Editing a nanobody against a bacterial Dabb family protein

The target is a bacterial Dabb family protein: MSTTEKKPVEHLVILRWKSTASESAKKDAEEAIASLPKQIPGIDAYVGGRQNSPEAPGRGWDFGFRMTFRDIESRDVYLTHPVHVDVKTRFIEPIMDAAVVFDFEH

The starting nanobody, numbered sequentially along its chain: EVQLVESGGGLVQAGGSLRLSCAASGSIGTRYWSRWYRQAPGKQRELVASIFYSGKTQYVDSVKGRFTISRDNAENTLYLQMNSLKPEDTAVYYCWDEIYGIILRFYWGQGTQVTVSS

Co-folded model of the target and the binder:
């Protein structure tokens, strides 16, 4: 049996919503994403927020979040977890134009 | 820009088989999730099958054991093998891809008609 030290994974996502997205749909998506840590094991921390940088006015990126996963295995389970897929398909995909995803271990 | 083009639809008798293809053209990045949806007249579009880049698949209950989603990464093509077709499978079938290029975006195909006669 190989013993490997588990390292947390930071999962960073920046989202751009479609120009047609309503404020209520954006708010619902933000709340649904924020609810994931209590429903999916292995998410040790979550922060999310709307773009407020003065350095990037008019770029169109709207919302960003970071999830801290216990390890790579927990992050991989999350990617296909039914609750995550449900939130993604019901709340995010109808209003999302594009995203940037950046993951790293530490 | 990525374009998705479905093919392989047509008219088939109940109990028959069809294989749908969805070819991606353009400068394609990595497919993350790929899916087939269908929309019957007067109904909302529904998920039929999905495949994750790891190869993990999911199906709606009504097609389990009859339909198989697969893809050929070398040919940038997504497939739906449809066996034991029923009149209830009659719909326009759409492919959908989540693709990482420089940024992550979703793409839809134009749809291909499948008609299953009794």
């Amino acid at each position: 049996m190989s013993t490997t030290e588990k390292k947390p994974v930071e999962h960073l996502v920046i989202l751009r919503w479609k120009s047609t997205a309503s404020e209520s749909a954006k708010k619902d998506a933000e709340e649904a994403i924020a609810s994931l840590p209590k429903q999916i094991p292995g998410i040790d921390a979550y922060v999310g927020g709307r773009q407020n940088s003065p350095e990037a006015p008019g770029r169109g990126w709207d919302f960003g979040f970071r999830m801290t996963f216990r390890d790579i295995e927990s992050r991989d389970v999350y990617l296909t977890h039914p609750v995550h897929v449900d939130v993604k398909t019901r709340f995010i995909e109808p209003i999302m134009d594009a995203a940037v995803v950046f993951d790293f271990e530490h | 820009e990525v374009q998705l083009v479905e093919s392989g639809g047509g008219l088939v008798q109940a109990g028959g088989s069809l294989r749908l293809s969805c070819a991606a053209s353009g400068s394609i990045g990595t497919r993350y999730w790929s899916r087939w949806y269908r929309q019957a007249p007067g109904k909302q579009r529904e998920l039929v099958a999905s495949i994750f880049y790891s190869g993990k698949t999911q199906y709606v209950d009504s097609v389990k054991g009859r339909f198989t989603i697969s893809r050929d990464n070398a040919e940038n093509t997504l497939y739906l093998q449809m066996n034991s077709l029923k009149p209830e499978d009659t719909a326009v079938y759409y492919c959908w891809d989540e693709i990482y290029g420089i940024i992550l975006r979703f793409y839809w195909g134009q749809g291909t008609q499948v008609t299953v006669s009794s």

All structures and effects described here come from computational prediction, and none has been measured.

The first variant is F52M, in CDR2, where the phenylalanine rests against the target's helical residues L79 and T80. The modelled interface deteriorates. Methionine keeps T80 but misses L79, and binder K56 loses its hydrogen bond to T80. A flexible chain probably covers this patch less well than a ring.

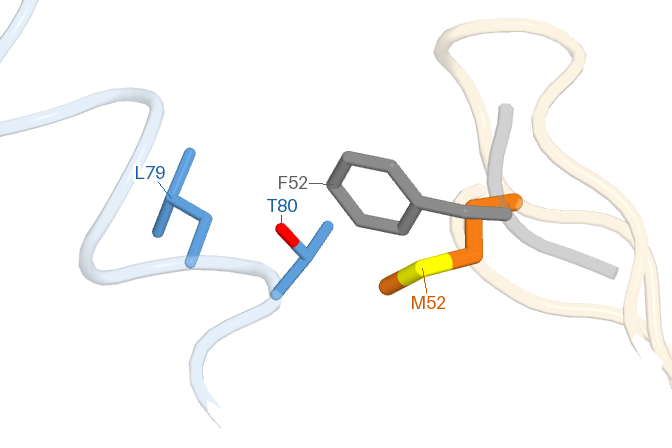
F52M beside target L79 and T80, with the old side chain gray, the new one orange and target residues blue. Only one of the repeated predictions is pictured each time, with dashes for its possible hydrogen bonds; only those that persist from model to model count as bonds in the text.

F52R/Y100F replaces the same ring along with a CDR3 tyrosine that lies on target V101. Predicted affinity is lower. Arginine only grazes target T80 and V85, F100 finds no stable partner, and the K56 hydrogen bond disappears. Either edit could be responsible.

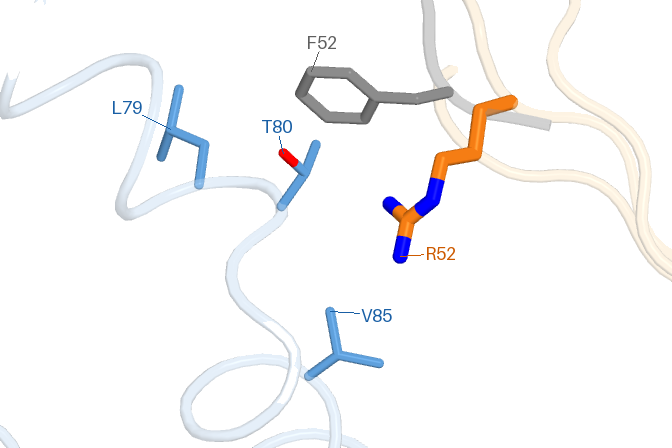
F52R with target L79, T80 and V85.

In CDR1, Y32E/R35N changes a tyrosine that brushes target L79 and an arginine that forms a salt bridge with target E93, close to K88. This variant underperforms badly in silico. No reliable binding pose emerges, so the missing salt bridge is only a suspected cause.

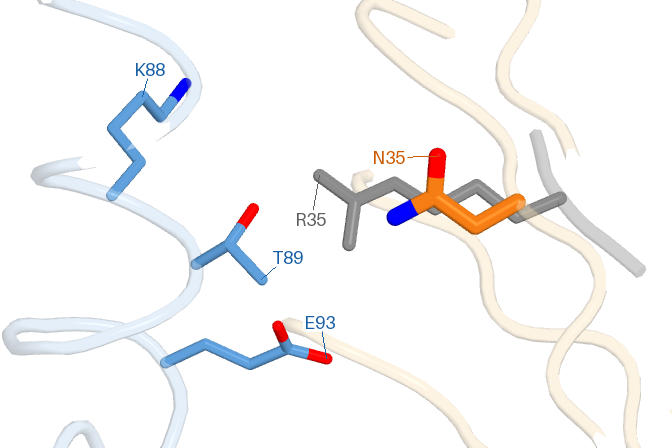
R35N with target K88, T89 and E93.

W33D/Y100W alters the CDR1 tryptophan covering target T80 and V85, and the tyrosine on target V101. Predicted affinity falls sharply. Again the complex cannot be modelled with confidence. A small charged group seems a poor substitute for a broad ring, though the edits cannot be separated.

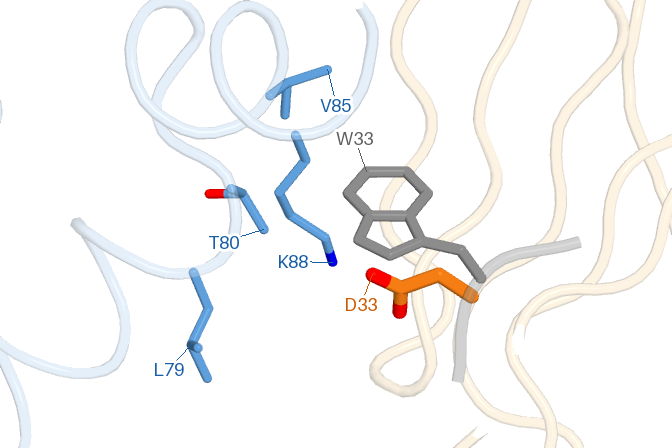
W33D with target L79, T80, V85 and K88.

I103V/F106M edits CDR3, where the isoleucine touches target W61, A98 and V100, and the phenylalanine touches target E93 and M96. The pair is predicted to improve binding and becomes the baseline. Valine keeps W61 and A98, methionine keeps the ring's partners, and binder Y53 reaches target L79. Slimmer hydrophobic side chains may let the loop settle better.

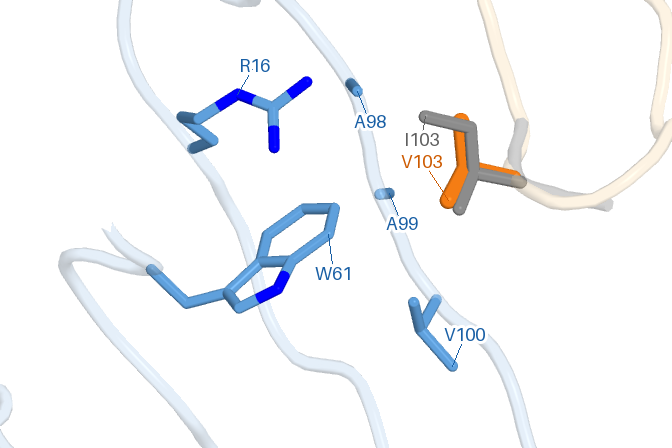
I103V with target R16, W61, A98, A99 and V100.

R35T changes only the arginine paired with target E93. The modelled interface deteriorates severely. Threonine makes no lasting contact, and new interactions from binder Y37 to target T89 and binder Q58 to the target T80 backbone do not compensate. The arginine's reach and charge appear to matter, despite the nearby positive charge of target K88.

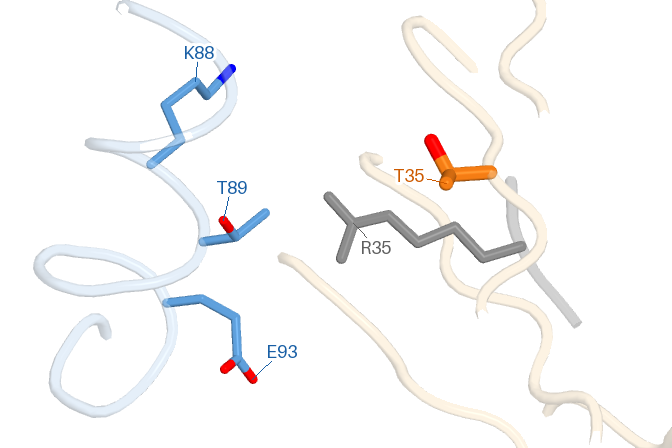
R35T with target K88, T89 and E93.

Next comes F52L/Y100W. In this baseline, F52 sits on target T80 and V85, while Y100 lies against target V101 and hydrogen-bonds to its backbone. The variant underperforms in silico. Tryptophan contacts target V100 and V101 without that bond, and leucine scarcely reaches T80. Both losses plausibly contribute.

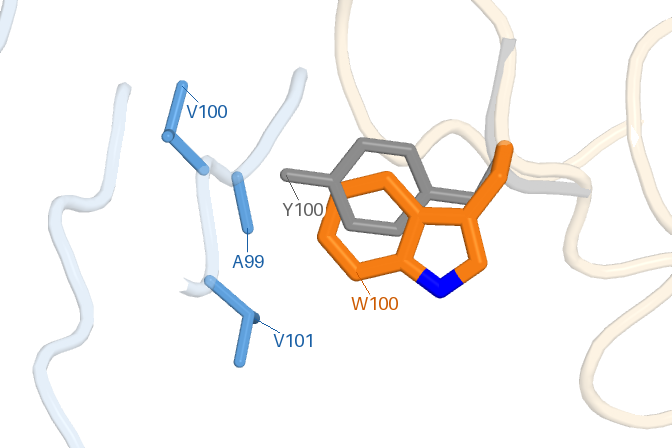
Y100W with target A99, V100 and V101.

K56V replaces a CDR2 lysine that by now makes only glancing contact with target T80. Predicted affinity is higher, and the edit is carried forward. Valine nestles against T80, binder W33 shifts from target K88 to T80, and F52 takes over target L79 from Y53. A compact nonpolar group probably fits the threonine's methyl better than a long, charged chain.

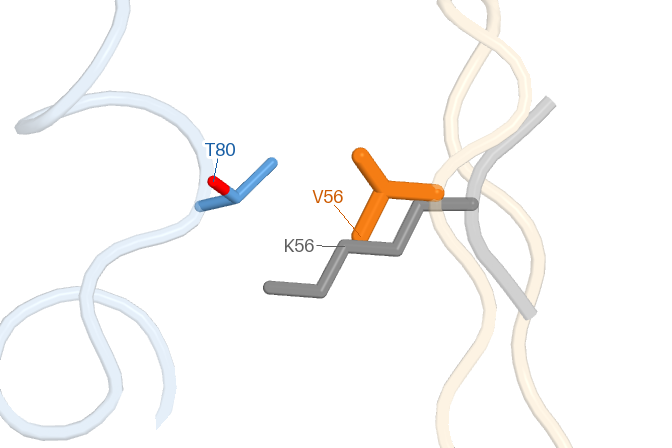
K56V with target T80.

R31F/Y32P changes CDR1 residues that have no steady contact with the target. The variant outperforms the baseline in silico and replaces it. Neither new residue engages the target, although binder Y100 gains target V100. The contacts do not readily explain the gain, which might come from the loop's shape.

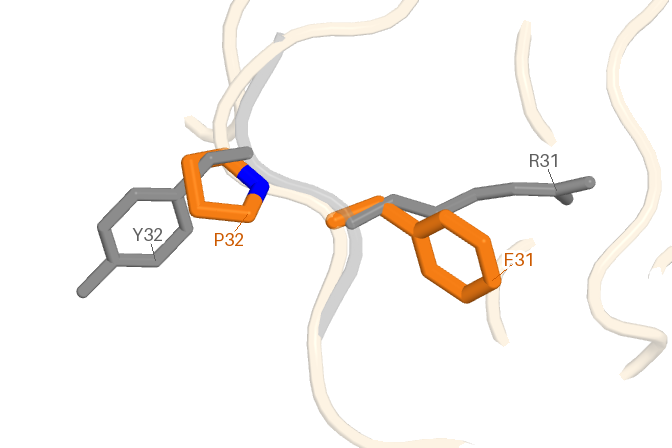
R31F/Y32P, with no target residue close enough to draw.

R35Y/F52I swaps the arginine bridging to target E93 and the ring on target L79 and T80. This is predicted to impair binding greatly. Tyrosine lies on target V85 and hydrogen-bonds to K88 but cannot form the salt bridge, while isoleucine barely meets T80. The result echoes the single edits at both positions.

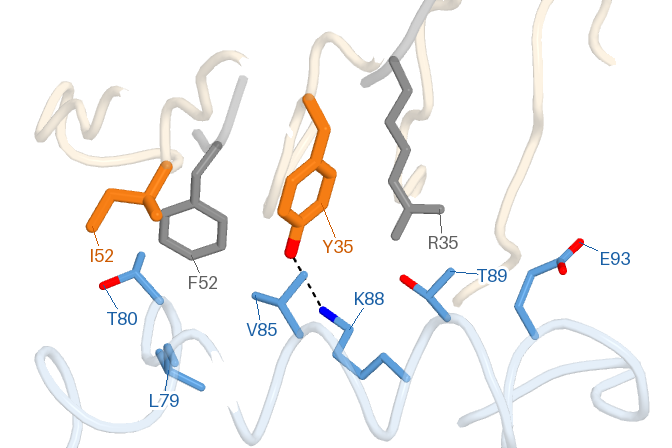
R35Y/F52I with target L79, T80, V85, K88, T89 and E93.

E98I/Y100L replaces the CDR3 glutamate that forms a salt bridge with target K88, and the tyrosine on target V100 and V101. Predicted affinity is far lower. Neither new side chain holds a contact, and binder W33 and F52 slip off target T80 and L79, respectively. Losing polar anchors may disturb the wider interface.

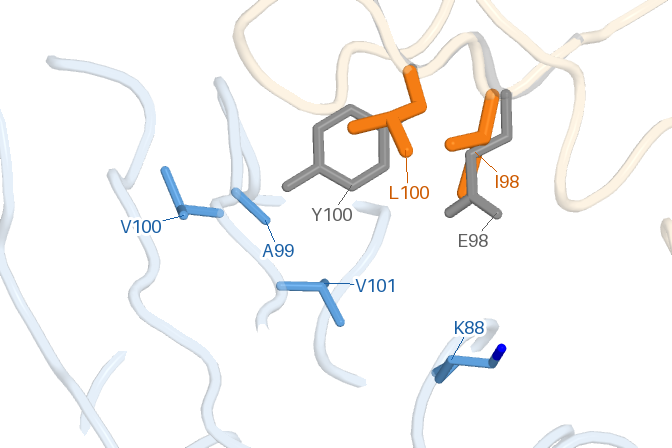
E98I/Y100L with target K88, A99, V100 and V101.

V56L/E98N alters the valine on target T80 and the glutamate paired with target K88. The modelled interface deteriorates markedly. Leucine still touches T80, but asparagine has no steady partner, and binder W33 and F52 slip as before. The lost salt bridge is the likelier cause, although it is not isolated here.

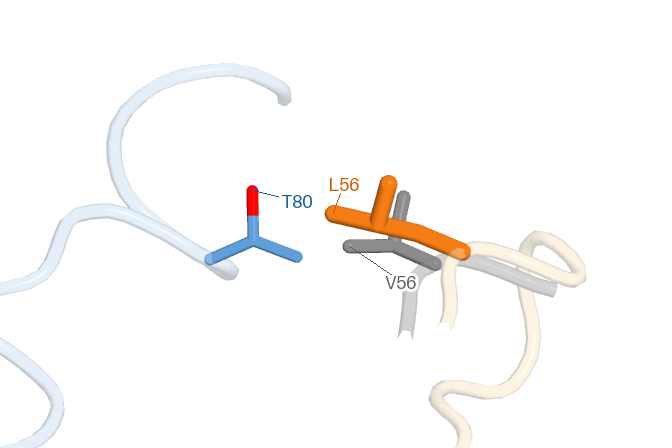
V56L with target T80.

Y100R/L104A changes the tyrosine on target V100 and V101, and a CDR3 leucine that rests on target A99 and pairs with it backbone to backbone. It underperforms by a wide margin in silico. The hydrogen bonds to V101 and A99 survive, but arginine misses V100 and alanine offers little surface. This strand seems to need side-chain packing as well as hydrogen bonds.

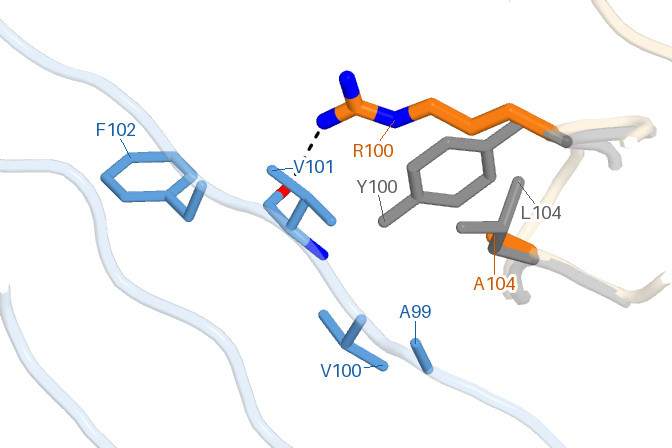
Y100R/L104A with target A99, V100, V101 and F102.

F52M/L104F edits the ring on target L79 and T80 and the leucine on target A99. Predicted affinity drops steeply. Methionine again misses L79. F104 keeps the backbone pairing and adds target M96, but binder Y100 loses target V100. F52M alone cost less on an earlier baseline, so the bulkier residue at 104 may add to the penalty.

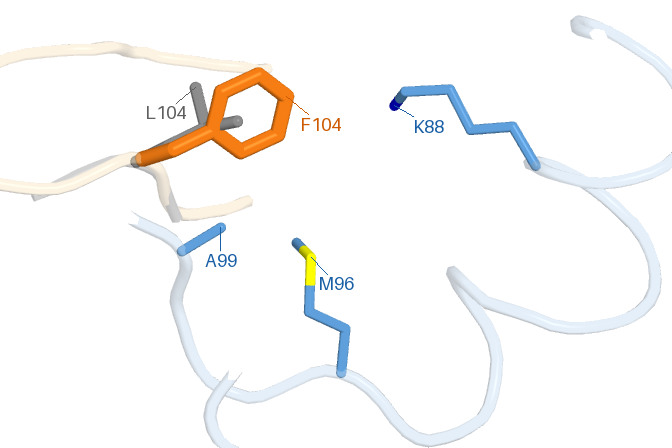
L104F with target K88, M96 and A99.

Q58F replaces a CDR2 glutamine that skims target T80 and V85. Predicted binding is essentially unchanged, and the baseline stays. The ring finds no steady partner, suggesting a peripheral position.

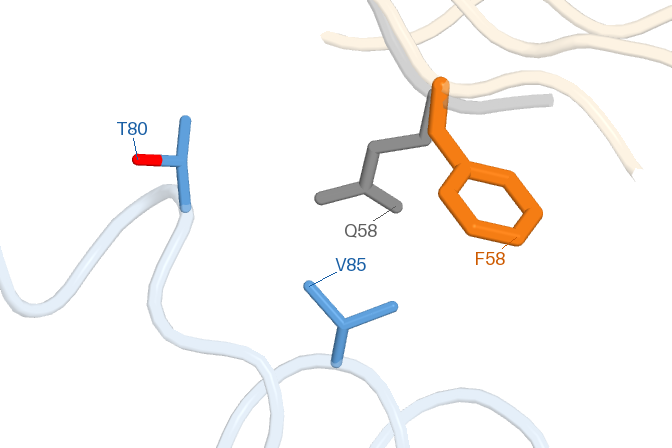
Q58F with target T80 and V85.

Q58I/L104G changes that glutamine together with the leucine on target A99. The pair is predicted to impair binding. Isoleucine grazes target V85, while glycine keeps only the backbone bond to A99. Binder Y100 shifts toward A99, losing target V100 and its hydrogen bond to V101, and binder V103 leaves target A98. Since position 58 tolerated a ring, the missing leucine is the likelier explanation.

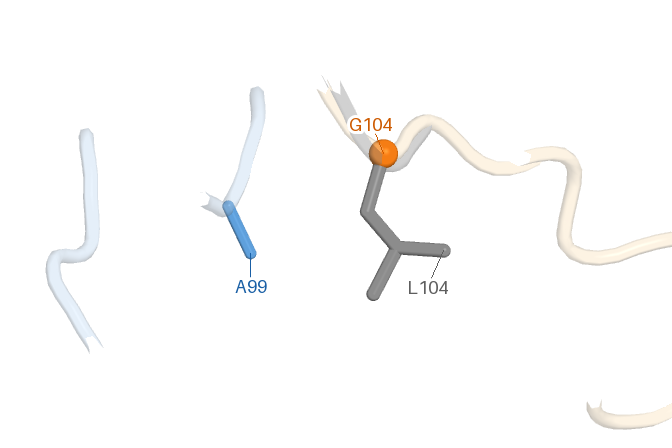
L104G with target A99.

E98Y/V103M replaces the glutamate bridging to target K88 and the valine on target W61 and A98. The modelled interface deteriorates. Methionine keeps the valine's partners, while tyrosine lies against target K88, E93 and M96 and hydrogen-bonds to E93. These contacts may partly offset the lost salt bridge, but binder W33 and F52 slip as in the other variants lacking E98.

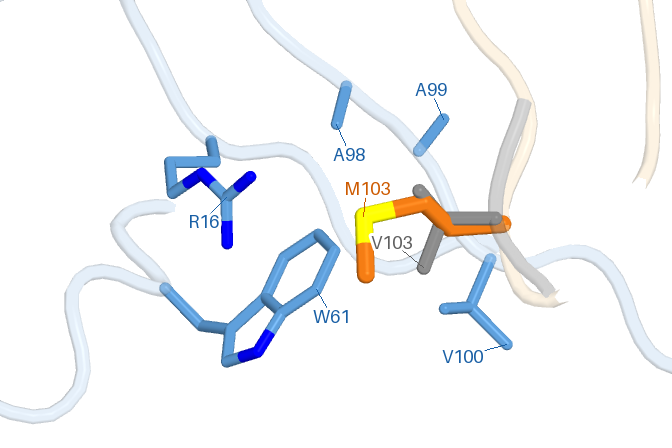
V103M with target R16, W61, A98, A99 and V100.

The best design carries R31F/Y32P/K56V/I103V/F106M. Its interface is modelled with confidence, and its predicted affinity is far higher than that of the starting nanobody.

Its sequence is: EVQLVESGGGLVQAGGSLRLSCAASGSIGTFPWSRWYRQAPGKQRELVASIFYSGVTQYVDSVKGRFTISRDNAENTLYLQMNSLKPEDTAVYYCWDEIYGIVLRMYWGQGTQVTVSS

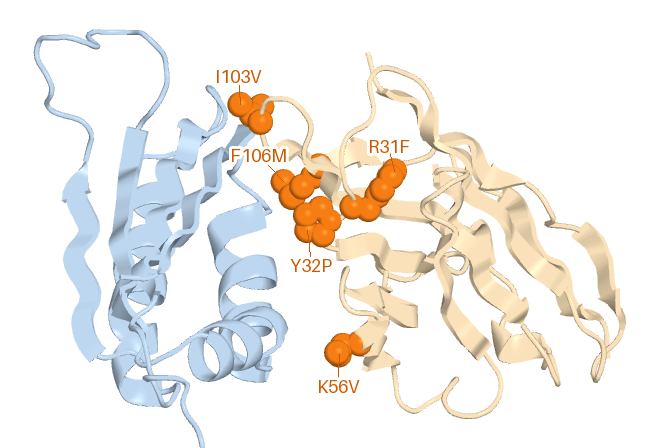
The final complex, with the target pale blue, the binder pale orange and the side chains that differ from the start as orange spheres.

The predictions favor a binder that covers the target's helical L79, T80 and V85 with aromatic rings at 33 and 52 and a compact valine at 56. Beside this patch they favor complementary charges, with binder R35 facing target E93 and binder E98 facing target K88. Binder W96 on target E93 and the salt bridge from binder R105 to target D97 persist, but neither binder residue was varied.

Along the target strand, the preferred CDR3 has tyrosine at 100 for packing and a hydrogen bond to target V101, and leucine at 104 against target A99. Modest hydrophobic residues at 103 and 106 suit the target's W61/A98 and E93/M96 patches, though their benefit was seen only jointly, as was that of binder F31 and P32. Position 58 appears tolerant. The predictions argue against neutralizing binder R35 or E98, giving up the ring at 52 and, on the evidence of paired edits only, replacing W33 or Y100 or changing the size of L104.